Mutating a minibinder against phosphoenolpyruvate--glycerone phosphotransferase

The target is phosphoenolpyruvate--glycerone phosphotransferase from Selenomonadaceae.

Target sequence: MVGLVIVTHSAALAHGIAETCRMMAKDARLAVAGGMEDGGFGTSYARIVAAIDAVYGADGVVLLVDAGSSILTVETIVEEMPERRLRMADCPVVEGSVVAAIAAVCGANLDDVVRRAEETRGAAKIGD

Starting binder, the first working design: SAQMEFDKYSYSLAKRILKIFKRLLKAAEDSDDDSDDNKKDIKFSKEVIKHLKGILKELEELMS

Computed backbone of the complex, before any changes:
Amino acid sequence: MVGLVIVTHSAALAHGIAETCRMMAKDARLAVAGGMEDGGFGTSYARIVAAIDAVYGADGVVLLVDAGSSILTVETIVEEMPERRLRMADCPVVEGSVVAAIAAVCGANLDDVVRRAEETRGAAKIGD
Amino acid sequence: SAQMEFDKYSYSLAKRILKIFKRLLKAAEDSDDDSDDNKKDIKFSKEVIKHLKGILKELEELMS
């Protein structure tokens, strides 16, 4: 099963997204990397790597990011670990994470999980 | 309560994602594309729609 890592600047935001994903995809392999080690607002390279390690397997990991330095930090991690199957999805972090979790528990491979998550960016506001 | 707010939020999000995949399903079904990739997309969209309808029913019971 593809693993999911949710990367946000706020620990509370990451946990809220993860709770939503578990409501909709109970068996998802999911870890969070929200905020700094001390609980402060920010992005932590070490916490993201630890979260990747927690859910990594043969099917790889998709990273779901909020914005700003989370994007840059994840880009750096992906570049520095070329031996690992790591992909960042370019999508709204809430909608994309939920869709990625559903896709993963349905047995989708890494490329399909990323593609499905990214489909949420073009149509997120219809009927809102 | 915080739990009730979470359930309401989850319901709204599930409905929005359901709308996305219903639209994607209709587009894939209406296309002239007979490829295996398009057939896979139709199958996946149907699975997501079925899954989310189950989640919505569950949330309606929790919020009642």

All structures and effects on binding described here are computed predictions, not laboratory measurements.

Problem. The first mutant is L13Q/E47H/I55M. Binder residues L13, on helix 1, and I55, on helix 2, both rest against target M24, while E47 grazes target C106. Are these mutations likely to make the binder stickier?

Solution. No, it is predicted to be less sticky, and the working design stays. The mutant has no reliable placement on the target. A polar glutamine may be a poor partner for the greasy target M24, but the three mutations cannot be judged separately.

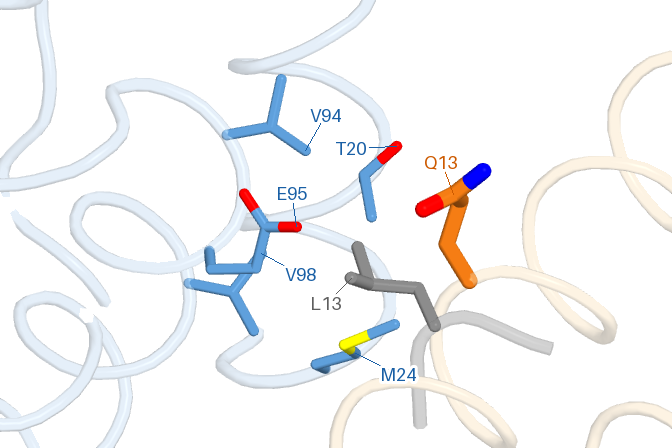
L13Q, with the old side chain in gray, the new one in orange, and target T20, M24, V94, E95 and V98 in blue. Each close-up shows one of several predicted models, with close polar atoms joined by dashes; the text goes by what most predictions agree on, which may be fewer bonds.

Problem. F44, on binder helix 2, lies against target A103 and R116. Would the F44L mutant be preferred over the working design for engaging the target?

Solution. No, the working design is predicted to bind better. The mutant's position is uncertain. Leucine is still hydrophobic, so the loss suggests that this spot needs the size or flat face of the ring.

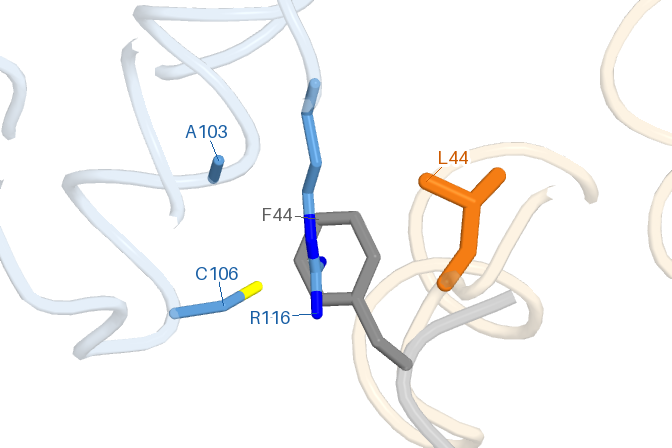
F44L beside target A103, C106 and R116.

Problem. I55L changes only the branching of a binder side chain that touches target M24. Does it render the binder less effective?

Solution. Yes, it is predicted to be less effective, and I55 stays. No dependable complex emerges. Isoleucine branches next to the backbone and leucine one carbon farther out, so shape probably matters here.

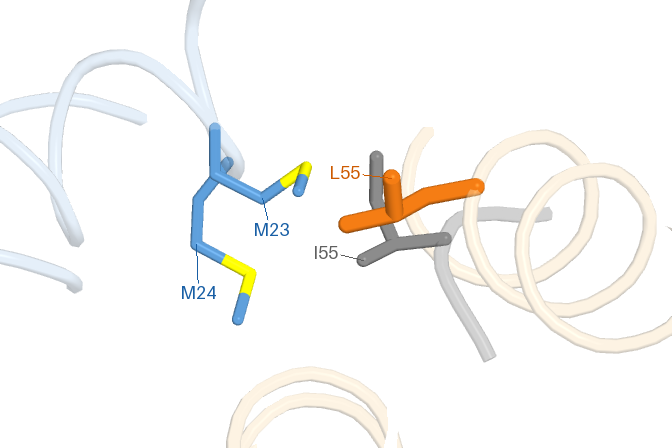
I55L near target M23 and M24.

Problem. R23, on binder helix 1, has no lasting contact with the target. Should you prioritize R23M when choosing which binders to make?

Solution. No, deprioritize it, because predicted binding falls. The mutant cannot be placed with any certainty, and the arginine's contacts do not explain the loss.

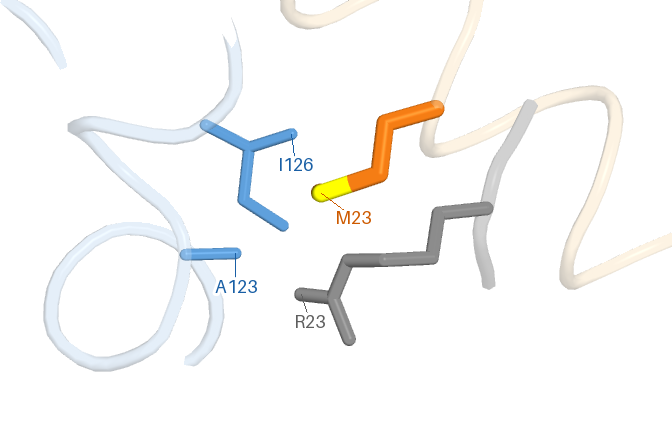
R23M, overlaid on the earlier design's pose, with target A123 and I126.

Problem. Binder H51, on helix 2, hydrogen-bonds to the backbone of target M24 and leans on target I102. Binder R23 and M63 make no steady contact. Can R23K/H51Y/M63L out-bind the working design?

Solution. No, it falls short in the prediction and is dropped. How it would sit is unclear. The longer tyrosine may be unable to reproduce the histidine's hydrogen bond, though the other mutations could also contribute.

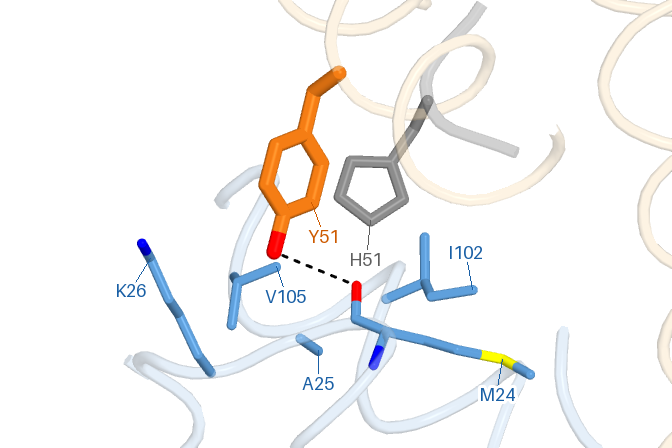
H51Y among target M24, A25, K26, I102 and V105.

Problem. I20, on binder helix 1, touches target A123. Would you expect I20M to loosen the binder's hold?

Solution. No, it tightens the predicted hold, and I20M enters the working design. The methionine lies against target T120. Elsewhere, binder Y9 gains a hydrogen bond to target T20, R16 gains one to the backbone of target A124, and R23 forms a salt bridge with target D128. A longer, more flexible side chain may let helix 1 settle more comfortably.

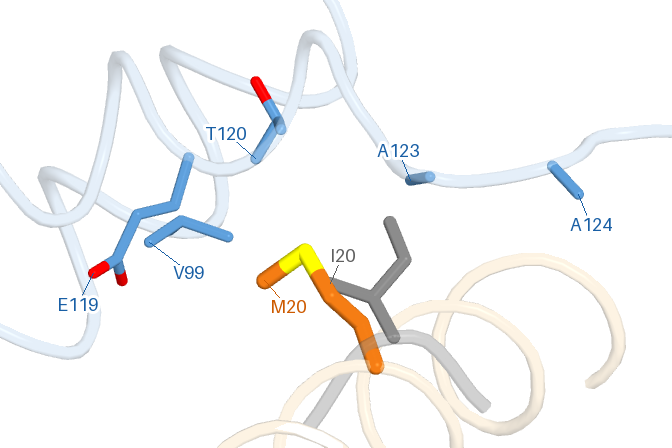
I20M with target V99, E119, T120, A123 and A124.

Problem. Binder L24, on helix 1, meets target E119, F44 covers target A103, A108 and R116, and I55 touches target M24. Is L24V/F44R/I55Y likely to make the binder stickier?

Solution. No, it is predicted to be far less sticky and is set aside. No clear binding arrangement appears. Plausibly, the new arginine is repelled by target R116, the tyrosine crowds target M24, or the valine is too short to reach its partner.

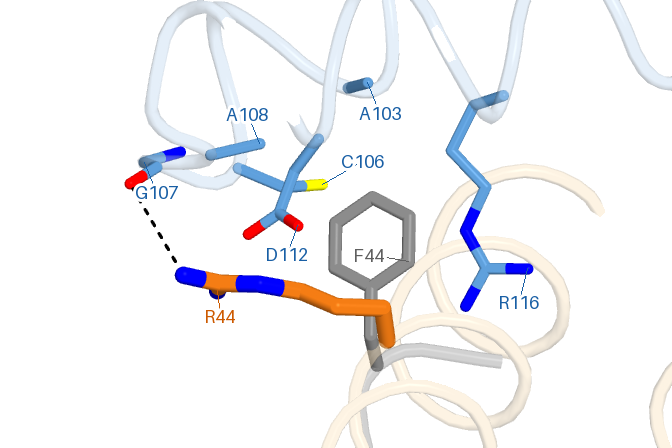
F44R with target A103, C106, G107, A108, D112 and R116.

Problem. F44L returns, now in a binder that carries M20 and whose F44 ring contacts target A103, A108 and R116. Would this mutant be preferred over the working design?

Solution. No, the working design is predicted to bind far better. Again the mutant finds no settled position. Two losses from the same lone mutation strengthen the inference that leucine cannot fill the ring's place.

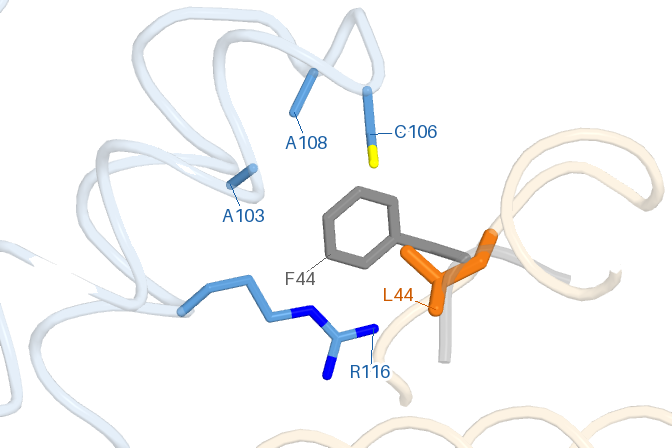
F44L, overlaid on the earlier design's pose, with target A103, C106, A108 and R116.

Problem. Along binder helix 1, S10 brushes target M23 and M24, K19 just reaches target D128, and L24 rests on target E119. Does S10E/K19R/L24F render the binder less effective?

Solution. Yes, it is predicted to be far less effective and is discarded. Its contacts cannot be read reliably. A charged glutamate beside two methionines could be costly, as could a bulky ring at binder position 24, but neither is tested alone.

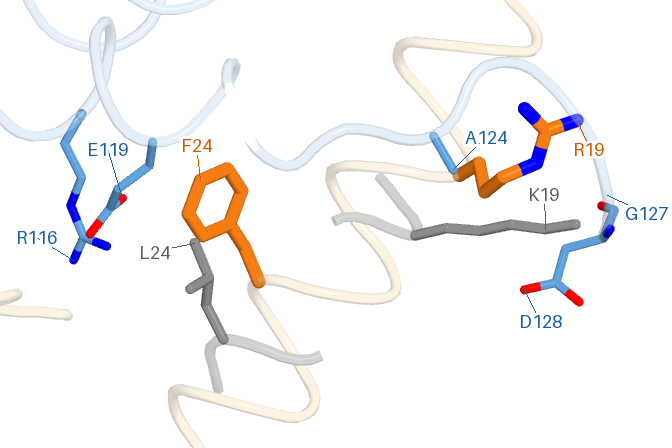
L24F and K19R, overlaid on the earlier design's pose, with target R116, E119, A124, G127 and D128.

Problem. F6, on binder helix 1, lies across target E19, T20 and M23. On helix 2, K40 forms a salt bridge with target D112, and E47 skims target C106. Should you prioritize F6W/K40E/E47P?

Solution. No, leave it out, because predicted binding falls sharply. There is no trustworthy complex to inspect, and each mutation is suspect. Tryptophan adds bulk, glutamate faces a like charge, and proline tends to break a helix.

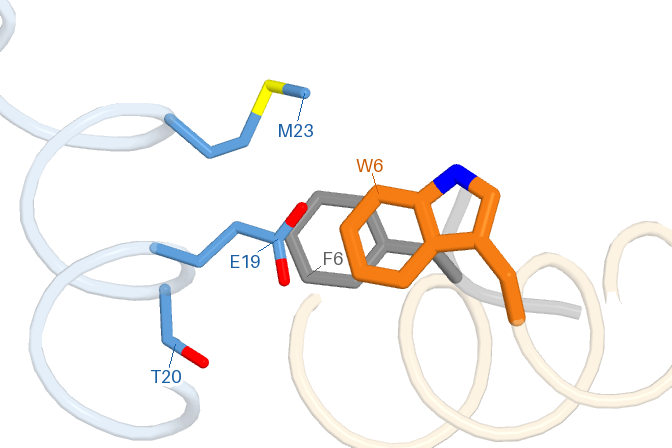
F6W, overlaid on the earlier design's pose, with target E19, T20 and M23.

Problem. Y9, on binder helix 1, presses against target T20 and hydrogen-bonds to it. Can the Y9M mutant out-bind the working design?

Solution. No, its predicted binding falls short, so Y9 stays. The methionine finds no steady partner. Binder M20 gains target A123, but F6 loses target T20 and R16 loses target A124 and K125. The tyrosine may therefore help position the whole helix.

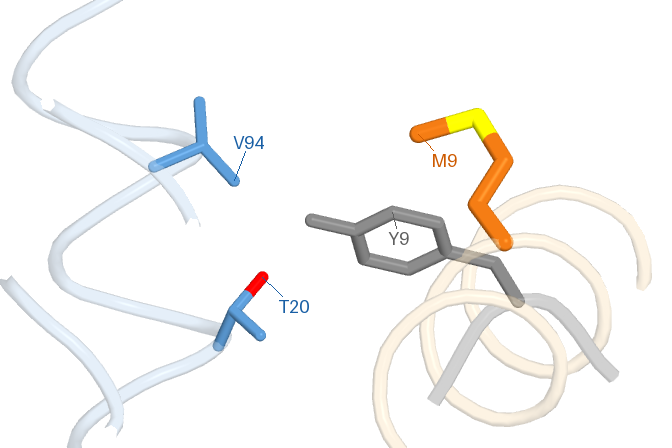
Y9M near target T20 and V94.

Problem. On binder helix 2, S45 makes only glancing contact with target R116, and I55 sits against target M24. Would you expect S45D/I55V to loosen the hold?

Solution. No, it greatly tightens the predicted hold, and both mutations are carried forward. D45 forms a salt bridge with target R116, while V55 still touches target M24. Binder M20 adds target V99 and A123, and F44 adds target C106, although Y9 lets go of target T20 and R16 loses its bond to target A124. The new charge pair is an attractive explanation, but valine, which keeps isoleucine's branching with less bulk, may also help.

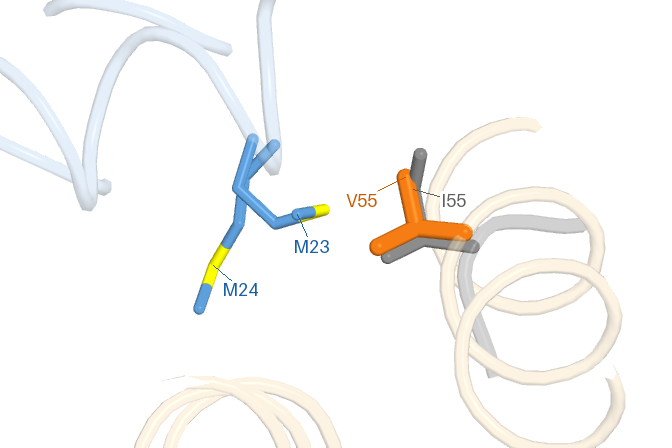
I55V beside target M23 and M24.

Problem. Binder M20 now nestles against target V99, T120 and A123. Is M20S likely to make the binder stickier?

Solution. No, it is predicted to be far less sticky, and M20 stays. The mutant has no well-defined seat on the target. A small, polar serine probably leaves this largely nonpolar patch unfilled.

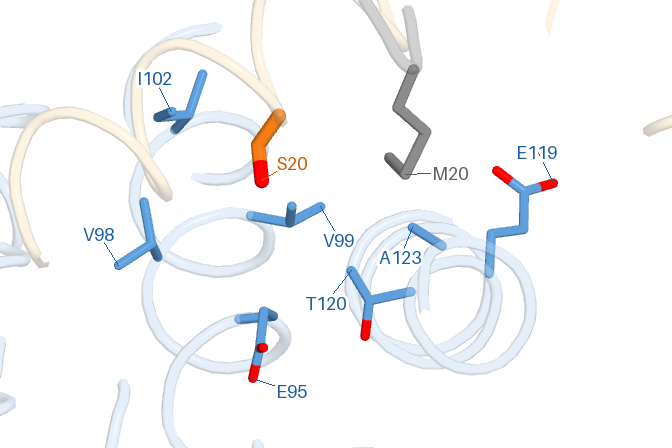
M20S, overlaid on the earlier design's pose, with target E95, V98, V99, I102, E119, T120 and A123.

Problem. Binder E47 now lies against target C106, and E47K reverses its charge. Would this mutant be preferred over the working design?

Solution. Yes, it is predicted to bind better and becomes the working design. K47 keeps the contact and adds a hydrogen bond to the backbone of target C106. Binder V48 also reaches that cysteine, R16 meets target K125, and K19 pairs with target D128, while M20 loses target A123. Lysine can donate a hydrogen bond to a backbone carbonyl and glutamate cannot, which may explain the gain.

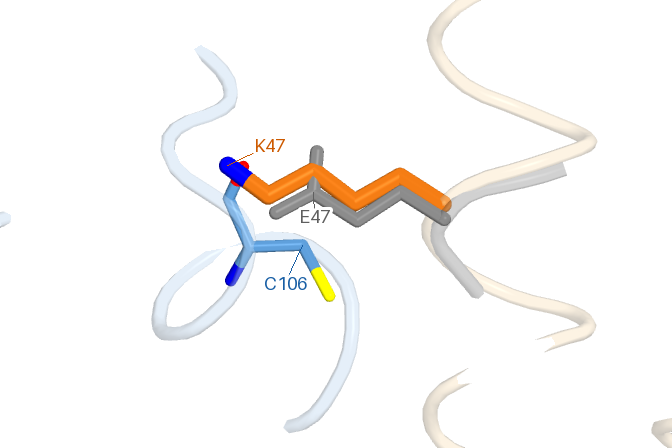
E47K next to target C106.

Problem. In the current working design, Y9 again touches target T20, and M20 contacts target V99 and T120. Does Y9V/M20D render the binder less effective?

Solution. Yes, it is predicted to be less effective, and neither mutation is kept. Neither new side chain holds a steady contact, and binder R16, K19 and L24 lose target K125, D128 and E119, respectively. Both replacements are probably too short, and aspartate brings charge to a nonpolar patch, but their shares of the loss are unknown.

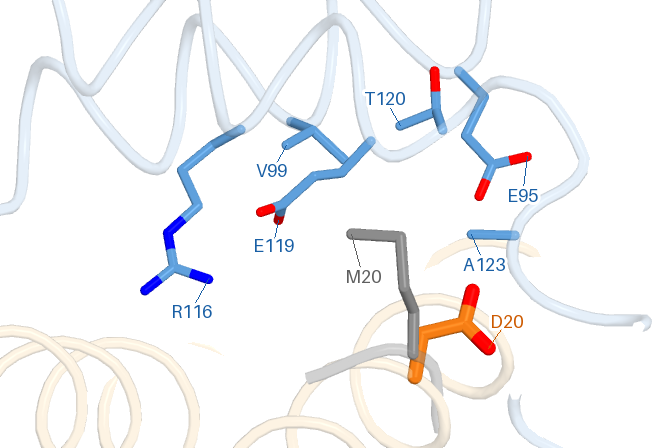
M20D with target E95, V99, R116, E119, T120 and A123.

Problem. Binder R23 now has a salt bridge with target D128, which it lacks in the starting design. Should you prioritize R23M in this setting?

Solution. There is no particular reason to, since predicted binding is about the same, and R23 stays. The methionine makes no lasting contact, while binder M20 regains target A123. The salt bridge may be worth little, or the regained packing may offset it. The same mutation hurts the starting design, so its effect seems to depend on the surrounding sequence.

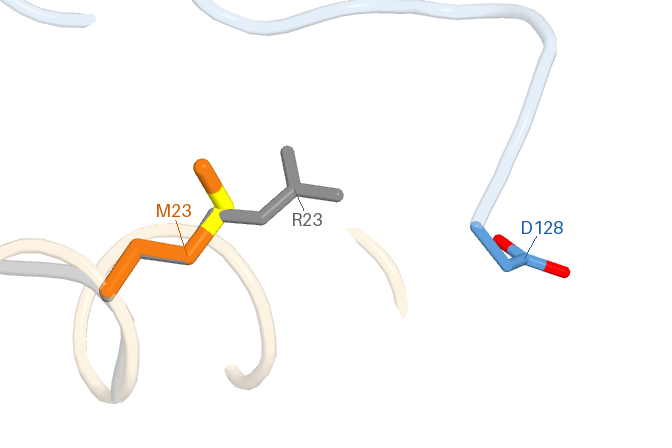
R23M with target D128.

Problem. On binder helix 1, D7 grazes target M23. Neither E29 on that helix nor D36 on helix 2 has a steady target partner. Can D7Y/E29Q/D36K out-bind the working design?

Solution. Yes, it is predicted to, and all three mutations are kept. Y7 lies against target M23, while Q29 and K36 stay out of contact. An aromatic ring suits methionine better than a carboxylate does, which is one likely reason. The mutant also sheds acidic residues, so overall charge may contribute.

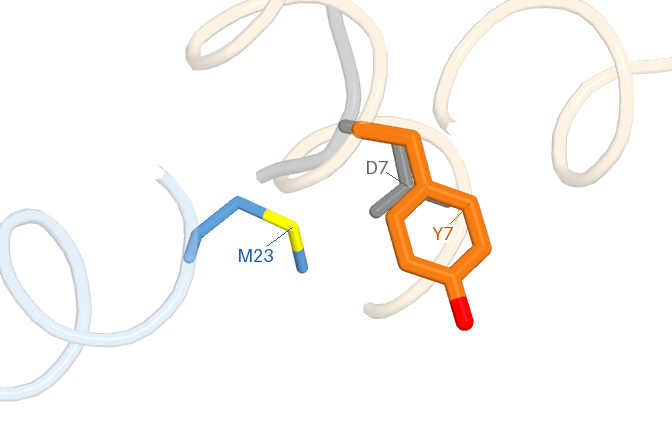
D7Y beside target M23.

Problem. I17, on binder helix 1, sits against target V98 and V99. Would you expect I17M to loosen the hold?

Solution. No, the predicted hold is essentially unchanged, and I17 stays. The methionine keeps target V99 and trades V98 for E95. Binder R16 gains packing against target E95, M20 reaches target A123, and K19 hydrogen-bonds to the backbone of target D128. Either hydrophobic side chain seems adequate, and added contacts need not mean better predicted binding.

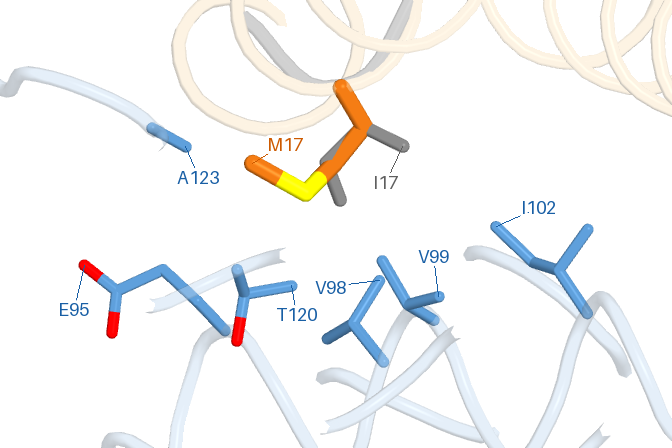
I17M among target E95, V98, V99, I102, T120 and A123.

Problem. Binder Y7 rests on target M23, and Y7W enlarges its ring system. Is this likely to make the binder stickier?

Solution. No, predicted binding is about the same, so Y7 remains. The tryptophan only brushes target M23, which suggests that its extra surface goes unused and that close packing here is not essential.

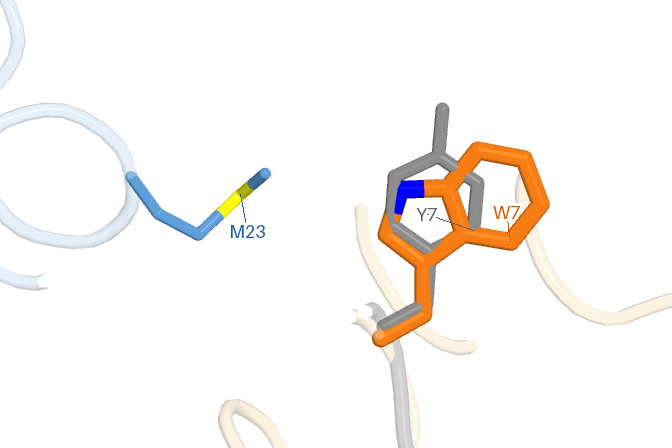
Y7W beside target M23.

The best design overall carries D7Y/I20M/E29Q/D36K/S45D/E47K/I55V. It is predicted to bind far better than the start, and its interface is modelled with confidence.

Final sequence: SAQMEFYKYSYSLAKRILKMFKRLLKAAQDSDDDSKDNKKDIKFDKKVIKHLKGVLKELEELMS

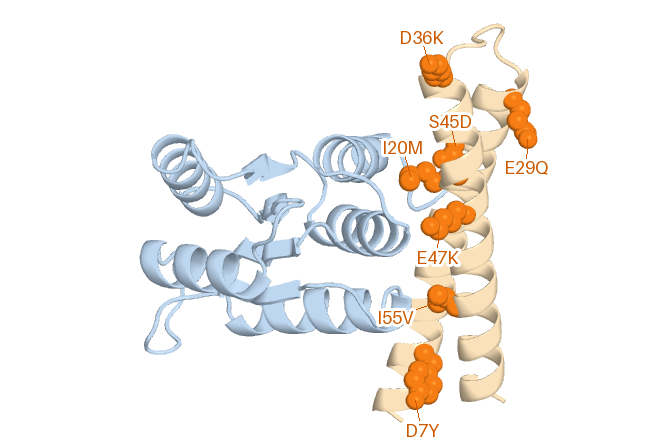
The final complex, with the target in pale blue, the binder in pale orange, and side chains that differ from the start as orange spheres.

Against this target, the predictions favor a hydrophobic face spread over two helices. Binder F6, Y7, L13, A14, V55 and L59 cover target M23 and M24, while binder I17, F21, V48 and L52 cover target V98, V99 and I102. The clearest preferences in the binder are for phenylalanine at 44, a long nonpolar methionine at 20 and tyrosine at 9. Position 55 appears to suit a compact side chain branched next to the backbone. Position 17 accepts isoleucine or methionine, and position 7 tyrosine or tryptophan.

Around that face, the favored design supplies matching polar groups. Binder D41 pairs with target R115 and R116, D45 with target R116, and R16 with target E95. Binder K47 and H51 hydrogen-bond to the target backbone at C106 and M24, respectively.

The predictions argue against leucine at binder positions 44 and 55, short polar residues at 20, and loss of the ring at 9. More tentatively, because these mutations come only in combinations, they discourage polar or charged replacements at 10, 13 and 44, larger rings at 6, 24, 51 and 55, an acid facing target D112, and proline within helix 2.